Student: What is the target, and where does the antibody sit on it?

Tutor: It is a C-type lysozyme inhibitor domain-containing protein from Cytophagales, possibly just one domain of it. The Fv covers a patch of strands, loops and short helical stretches. Every structure and outcome here is computed, and none of these antibodies has been made or measured.

Student: The target sequence is MKKLVIAATLCLLVTAAAAQRRKPCDLFGTVYFVKDKLDADFTVYLEETESFADLVVYREDNALYADQRGVWFVTDRLGLAHYRVYVENIKGRADFTIHYTETRSFAGCN

The starting Fv, numbered sequentially along each chain, is VH: QVQLQESGAEVMKPGASVKISCKATGYSSTVPQVEWVKQRPGHGLEWIGEIFYNLPLKYYNEKFKGKATFTADTSSNTAYMQLSSLTSEDSAVYYCARWYEDDQYWGQGTTLTVSS VL: DIELTQSPATLSVTPGDSVSLSCRASQSVGDDLHWYQQKSHESPRLLIKYATELASGIPSRFSGSGSGTDFTLSINSVETEDFGMYFCQQDFTEPYTFGGGTKLEIK

The predicted pose of the binder on its target:
């Protein structure tokens, strides 16, 4: 009986650690898109309708201005990235959904 | 109904270039991504790569770098693949495909014949 | 690149038979493996996504199993419309790759 309790406790600790890897709609900064899921910090689906997206993203052209939720600077240099992101083709497999906006003030959580 | 419609069959000479189109119809918004696949008799299916229109992002299978070039026209919901410096090895059926609402949709295929 | 090896290359059966088709990956792809059917002169059609999930509109006689490196497509009671080619494909990492295919043909 005591061995089963210890095993259950270890399982809870493992699941809690895994949950800390998700990055919800607070994300901002420098993003690098990776080709391999194992290299990603999180995965996204490209939501086709802005109102259905978890995060509305405005792409900045200067990394210093990617300084609030939903404002991303996309880099082609892995060493500069705050986050590595994999694009999922199926919505149910992604950690969250994004939609790009051309208007900075629309960026943020829905 | 959701469809991917490819351009018609092509017969080309070695050394030429060809541009294959893939038009998405029946979608409520701009298609964000398209993949390209080559099928030769006896060689099965080969993934050429994919384009994400709005990121933007283009991924090419290393085997097709320098052979294939992806572009897109978001206003017409149309993806393009250009194949350059054609040889007989490029004779194949070329498909475009995409995921949509947990299903995958394929174009009807474009047959390319390169006669030496 | 991840190599997918399908076996058998050809499977000859009578309608009503139950069959299993194998796909083996050269390294783990988790559950990022999909199964397609292709009939003569047609585009591929998705049958099974993510190793085990039946695609929309696909009859329940089709099922998938496996994870990691070893995957199986099963057809319970083959019907005449099931004859054709079957391919597996991984999208775990780029470049995405397909298996060589299994031809299901009438005996």
């Amino acid at each position: 009986m005591k061995k089963l309790v210890i095993a259950a406790t270890l399982c809870l600790l493992v699941t809690a650690a895994a949950a800390q890897r998700r990055k919800p709609c607070d994300l901002f900064g420098t993003v690098y898109f990776v080709k391999d899921k194992l290299d990603a910090d999180f995965t996204v689906y490209l939501e086709e309708t802005e109102s259905f997206a978890d995060l509305v993203v405005y792409r900045e052209d200067n990394a210093l201005y990617a300084d609030q939720r939903g404002v991303w600077f996309v880099t082609d240099r892995l060493g500069l990235a705050h986050y590595r992101v994999y694009v999922e083709n199926i919505k149910g497999r992604a950690d969250f959904t994004i939609h790009y906006t051309e208007t900075r003030s629309f960026a943020g959580c829905n | 109904q959701v469809q991917l419609q490819e351009s018609g069959a092509e017969v080309m000479k070695p050394g030429a270039s060809v541009k294959i189109s893939c038009k998405a119809t029946g979608y409520s918004s701009t298609v964000p991504q398209v993949e390209w696949v080559k099928q030769r008799p006896g060689h099965g299916l080969e993934w050429i790569g994919e384009i994400f229109y709005n990121l933007p992002l283009k991924y090419y299978n290393e085997k097709f770098k320098g052979k294939a070039t992806f572009t897109a026209d978001t206003s017409s919901n149309t993806a393009y693949m250009q194949l350059s410096s054609l040889t007989s090895e490029d004779s194949a059926v070329y498909y475009c495909a995409r995921w949509y609402e947990d299903d995958q949709y394929w174009g009807q295929g474009t047959t390319l014949t390169v006669s030496s | 690149d991840i190599e997918l090896t399908q076996s058998p290359a050809t499977l000859s059966v009578t309608p009503g038979d139950s069959v299993s088709l194998s796909c083996r990956a050269s390294q783990s792809v988790g559950d990022d493996l999909h199964w397609y059917q292709q009939k003569s002169h047609e585009s591929p059609r998705l049958l099974i996504k993510y190793a085990t999930e039946l695609a929309s509109g696909i009859p329940s006689r089709f099922s998938g199993s496996g994870s990691g490196t070893d995957f199986t497509l099963s057809i319970n009671s083959v019907e005449t419309e099931d004859f054709g080619m079957y391919f597996c494909q991984q999208d775990f990492t780029e470049p995405y790759t397909f298996g060589g295919g299994t031809k299901l043909e009438i005996k």

The first candidate combines VH L57R/Y59L with VL Y96N. How does it fare?

Tutor: It is predicted to bind far worse. In the parent, meaning the best design so far, VH L57 rests on target F33, and VH Y59 lies against K35 while hydrogen bonding to the V34 backbone. VL Y96 hydrogen bonds to target Y86. The candidate cannot be placed reliably, so its new contacts are unknown and no single replacement can be blamed.

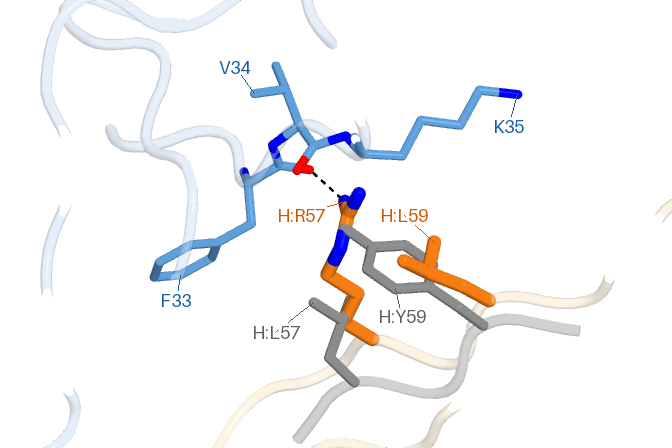
VH L57R/Y59L beside target F33, V34 and K35, with old side chains gray, new ones orange and target residues blue. In every panel, a dashed line is a polar contact in that particular model; the text counts only contacts that most of the models share.

Student: What about VH S29Y/W99V/Y100N?

Tutor: The predicted effect is strongly negative. VH S29 in CDR-H1 hydrogen bonds to target E48, while in CDR-H3, W99 covers target N89 and I90 and Y100 leans on E48. Shrinking both aromatics plausibly sacrifices buried surface, though there is no dependable model to confirm it.

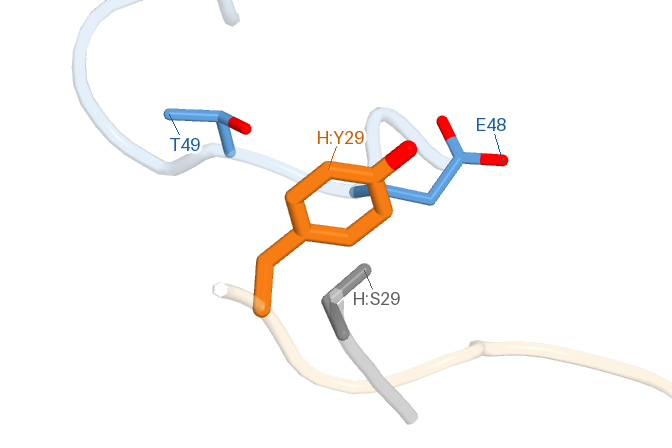
VH S29Y near target E48 and T49.

Student: And VL D32Y, in CDR-L1?

Tutor: That is predicted to stabilize the complex, and it becomes the parent. The aspartate forms a salt bridge with target K37. Tyrosine instead lies against K37, E88 and R93 and hydrogen bonds to E88. A ring against those long side chains, with a polar tip, apparently outweighs both the salt bridge and the bond from VL Y96 to target Y86, which also disappears.

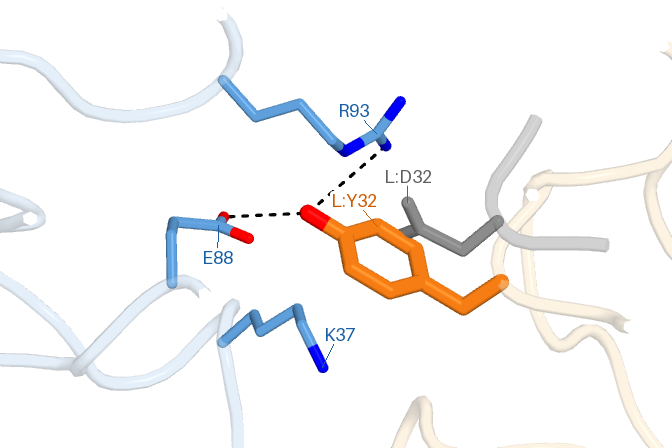
VL D32Y among target K37, E88 and R93.

Student: Next comes VH L57N/R98A with VL Y32F.

Tutor: This is expected to reduce affinity sharply, and its placement is uncertain. Phenylalanine lacks the hydroxyl that bonds to target E88, alanine cannot keep the salt bridge from VH R98 to target E48, and asparagine is a polar substitute for the leucine on target F33. Any of these could matter.

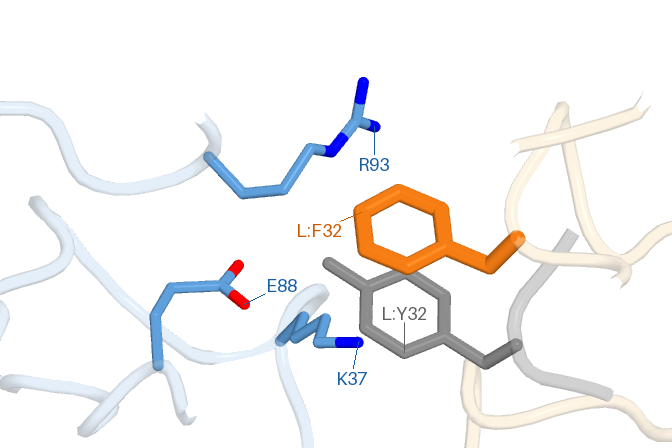
VL Y32F with target K37, E88 and R93.

Student: How does VH Y59R/W99F with VL Y32W compare?

Tutor: It is far inferior by the score, with no trustworthy bound structure. Arginine puts positive charge where VH Y59 touches target K35, and phenylalanine offers target N89 and I90 a smaller ring. Tryptophan at VL 32 may not reproduce the bond to E88. Those remain inferences.

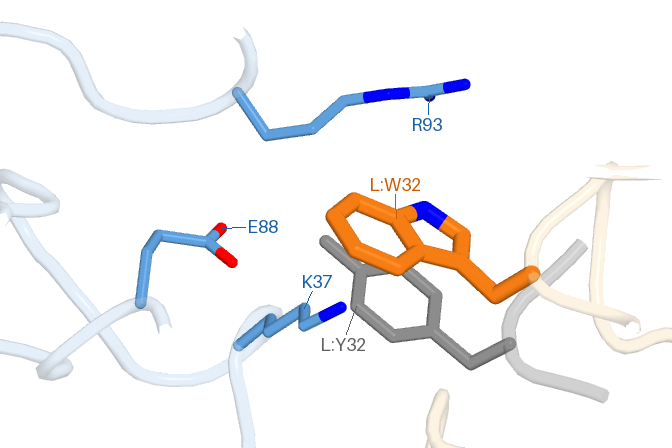
VL Y32W next to target K37, E88 and R93.

Student: What happens with VH W99F/Y100L and VL E94R?

Tutor: Together they are predicted to destabilize the complex severely. VL E94 in CDR-L3 touches target K35, so reversing its charge could cause repulsion. But the CDR-H3 rings on target N89, I90 and E48 change too, and the model is too uncertain to separate the effects.

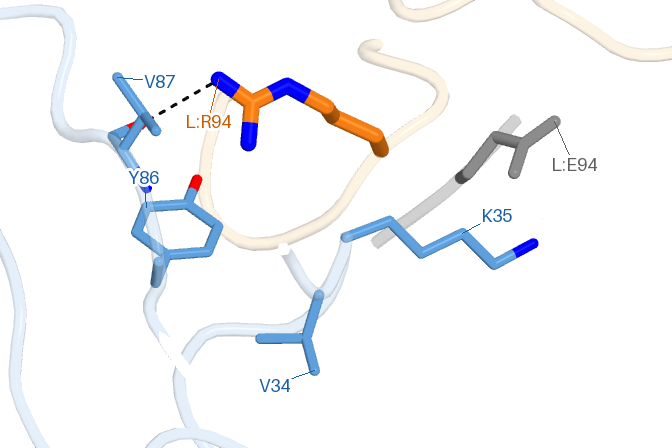
VL E94R near target V34, K35, Y86 and V87.

Student: And VH S29R/L55Y with VL F92H?

Tutor: Predicted binding is much worse. In the parent, VH S29 bonds to target E48, VH L55 nestles against F33 and L46, and VL F92 meets L38. Tyrosine might crowd the leucine's hydrophobic site, and histidine is a more polar partner for L38, but no reliable arrangement emerges to check either idea.

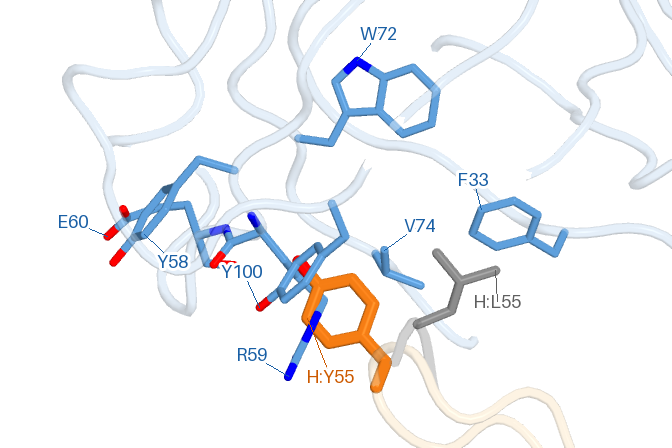
VH L55Y laid onto the earlier design's pose, with target F33, R59, Y100 and nearby residues.

Student: What does VH L57F with VL Y50I do?

Tutor: The predicted effect is heavily negative, leaving the binding geometry unresolved. VL Y50 in CDR-L2 spreads across target I90 and R93, and a branched isoleucine may not replace that flat face. Equally, phenylalanine might fit poorly where VH L57 meets target F33.

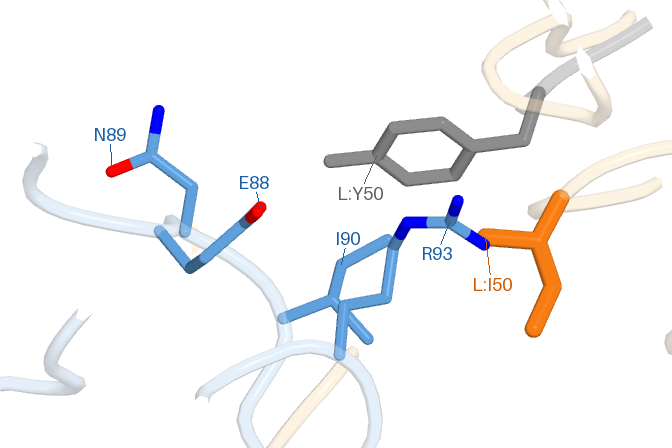
VL Y50I beside target E88, N89, I90 and R93.

Student: How about VH N54L, in CDR-H2?

Tutor: Predicted affinity is about the same, and the parent stays. Both side chains touch target Y100. The leucine variant also shows a backbone hydrogen bond to target R59, which needs no particular side chain. The asparagine's amide therefore seems dispensable.

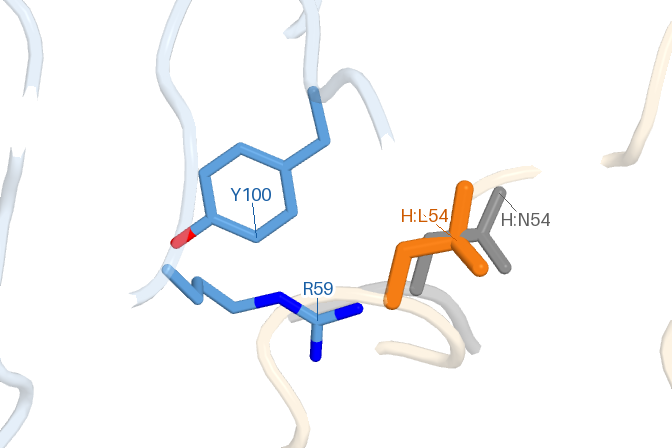
VH N54L with target R59 and Y100.

Student: The next candidate is VH N54A/L57F with VL Y32R.

Tutor: It is expected to reduce affinity greatly, and cannot be positioned with confidence. Arginine replaces the tyrosine between target K37 and R93, where it could be repelled despite nearby E88. The VH replacements also alter the side chains touching target Y100 and F33, so the cause is open.

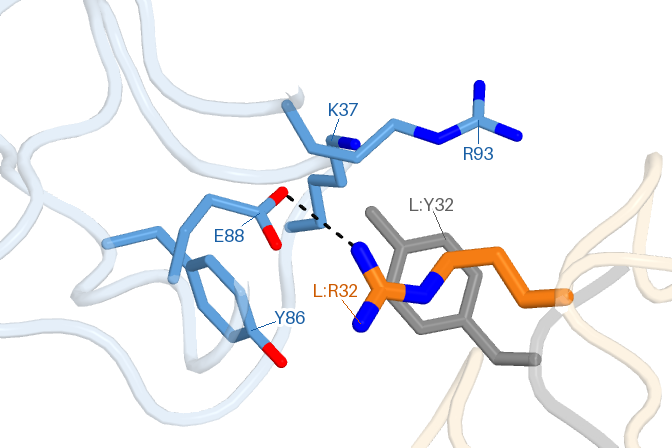
VL Y32R amid target K37, Y86, E88 and R93.

Student: What about VL Y32I alone?

Tutor: It is predicted to bind far worse, and here the loss belongs to one replacement. No credible complex is modelled, but isoleucine has neither the ring that spans target K37, E88 and R93 nor the hydroxyl for E88. Hydrophobicity alone appears insufficient.

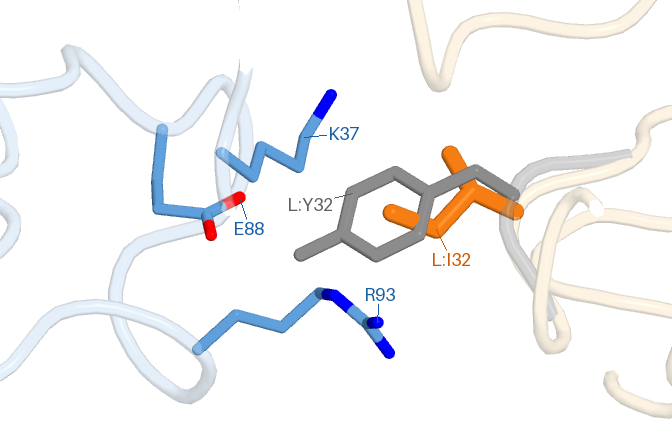
VL Y32I laid onto the earlier design's pose, with target K37, E88 and R93.

Student: And VH L57N with VL Y50F?

Tutor: By the score, that pair is greatly inferior, with no settled binding mode. Phenylalanine keeps the ring that meets target I90 and R93 but drops the hydroxyl, while asparagine removes a hydrophobic partner from target F33. The latter looks more disruptive chemically, but neither is isolated.

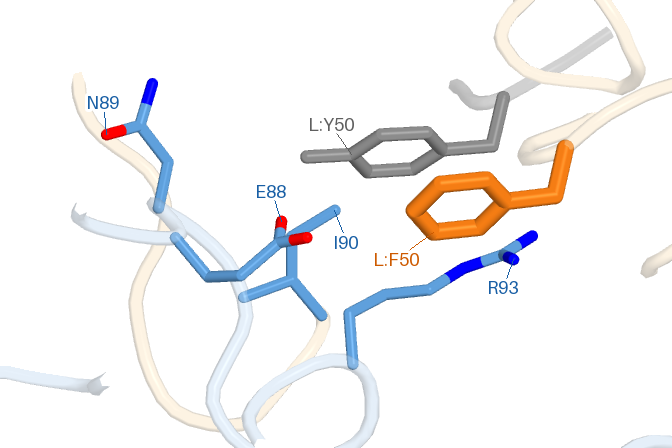
VL Y50F near target E88, N89, I90 and R93.

Student: How does VH F52I with VL F92I/T93K fare?

Tutor: It is expected to enhance affinity greatly and becomes the parent. VL F92 touches target L38; isoleucine keeps that contact, adds K37 and forms a backbone-to-backbone hydrogen bond with it. VL K93 turns threonine's hydrogen bond with target D36 into a salt bridge. VH I52 retains target V87 but gives up L46.

Elsewhere, VL E53 gains a salt bridge to target R93, VL E94 a backbone hydrogen bond to D36, and VL Y96 a bond to the K35 backbone. CDR-L3 seems to settle more closely along target residues 35 to 38, though the credit belongs to the set.

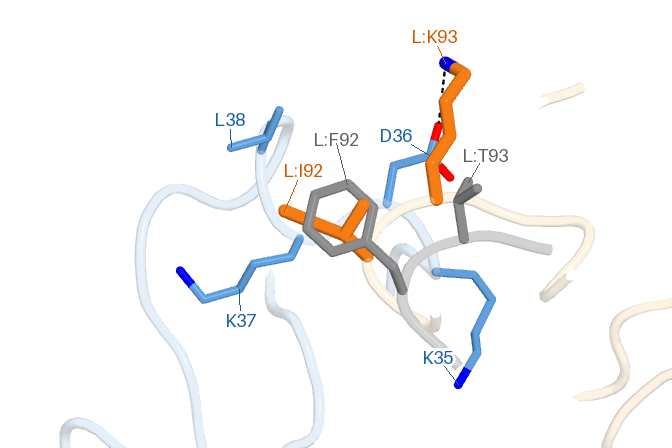
VL F92I/T93K along target K35, D36, K37 and L38.

Student: What does VL D91T change?

Tutor: The predicted effect is essentially neutral, so it is not kept. Threonine preserves the backbone hydrogen bond to target Y86 and loses the aspartate's bond to N89, suggesting that the latter contributes little.

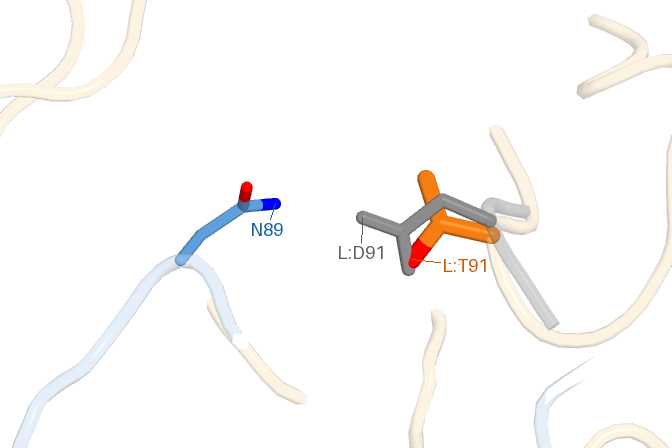
VL D91T beside target N89.

Student: And VH S29R with VL Y96E?

Tutor: This candidate is superior by the score and becomes the parent. VL Y96 touches and hydrogen bonds to target K35, whereas glutamate forms a salt bridge with it. VH R29 loses serine's bond to target E48 and only grazes E48 and T49. That makes the glutamate the likelier contributor, although it is not isolated.

VH W47 now reaches target K35, VH L55 gains a backbone bond to R59, and VH Y59 bonds to the V34 backbone. Meanwhile, VL D91 loses its bonds to Y86 and N89, and VL K93 its salt bridge to D36.

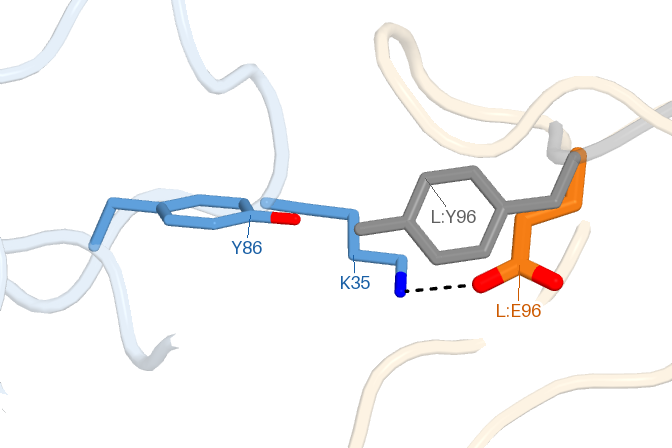
VL Y96E with target K35 and Y86.

Student: What about VH Y59E?

Tutor: Predicted binding hardly changes, and the parent is retained. Tyrosine hydrogen bonds to the backbone of target F33 and V34 and touches V34 and K35. Glutamate keeps only the K35 contact, without a salt bridge. VH L55 also trades its contacts with target R59 and Y100 for V87. Negative charge near K35 may offset the losses, but the contacts do not establish that.

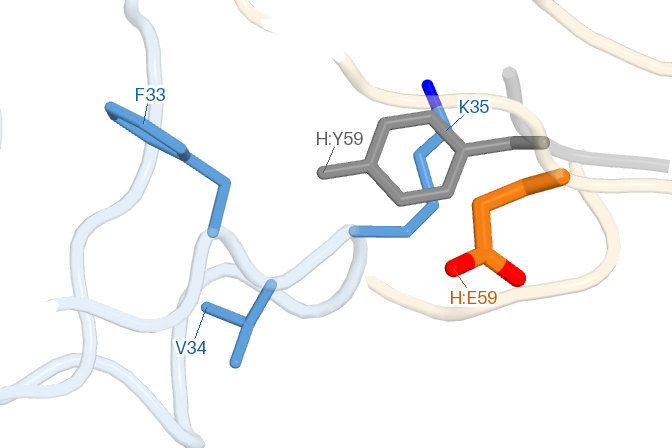
VH Y59E near target F33, V34 and K35.

Student: Which design is best overall?

Tutor: The one carrying VH S29R/F52I and VL D32Y/F92I/T93K/Y96E. It is predicted to bind far better than the start, with a confidently modelled interface.

Its sequence is VH: QVQLQESGAEVMKPGASVKISCKATGYSRTVPQVEWVKQRPGHGLEWIGEIIYNLPLKYYNEKFKGKATFTADTSSNTAYMQLSSLTSEDSAVYYCARWYEDDQYWGQGTTLTVSS VL: DIELTQSPATLSVTPGDSVSLSCRASQSVGDYLHWYQQKSHESPRLLIKYATELASGIPSRFSGSGSGTDFTLSINSVETEDFGMYFCQQDIKEPETFGGGTKLEIK

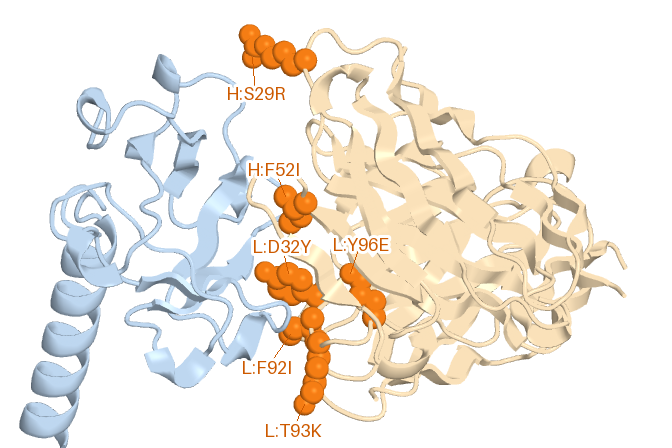
The whole final complex, with the target pale blue, the binder pale orange and side chains that differ from the start as orange spheres.

Student: So what does this target want from a binder?

Tutor: The predictions favor tyrosine at VL 32, lying across target K37, E88 and R93 and bonding to E88. That is the best isolated lesson. They also favor acidic partners for the target's basic residues: VH E50 and VL E96 for K35, and VL D31 and E53 for R93. CDR-L3 does well with isoleucine at 92 against target K37 and L38, lysine at 93 beside D36, and backbone bonds along that stretch.

Hydrophobic contacts complete the interface. VH I52, L55 and L57 cover target V87, L46 and F33, while VH W99 and VL Y50 meet I90. VH 54, VH 59 and VL 91 each tolerate the single replacement tried.

The predictions argue against isoleucine at VL 32. More tentatively, since the evidence comes from combined replacements, they discourage positive charge beside target K35, shrinking the CDR-H3 aromatics, and replacing VH L55, VH L57 or VL Y50.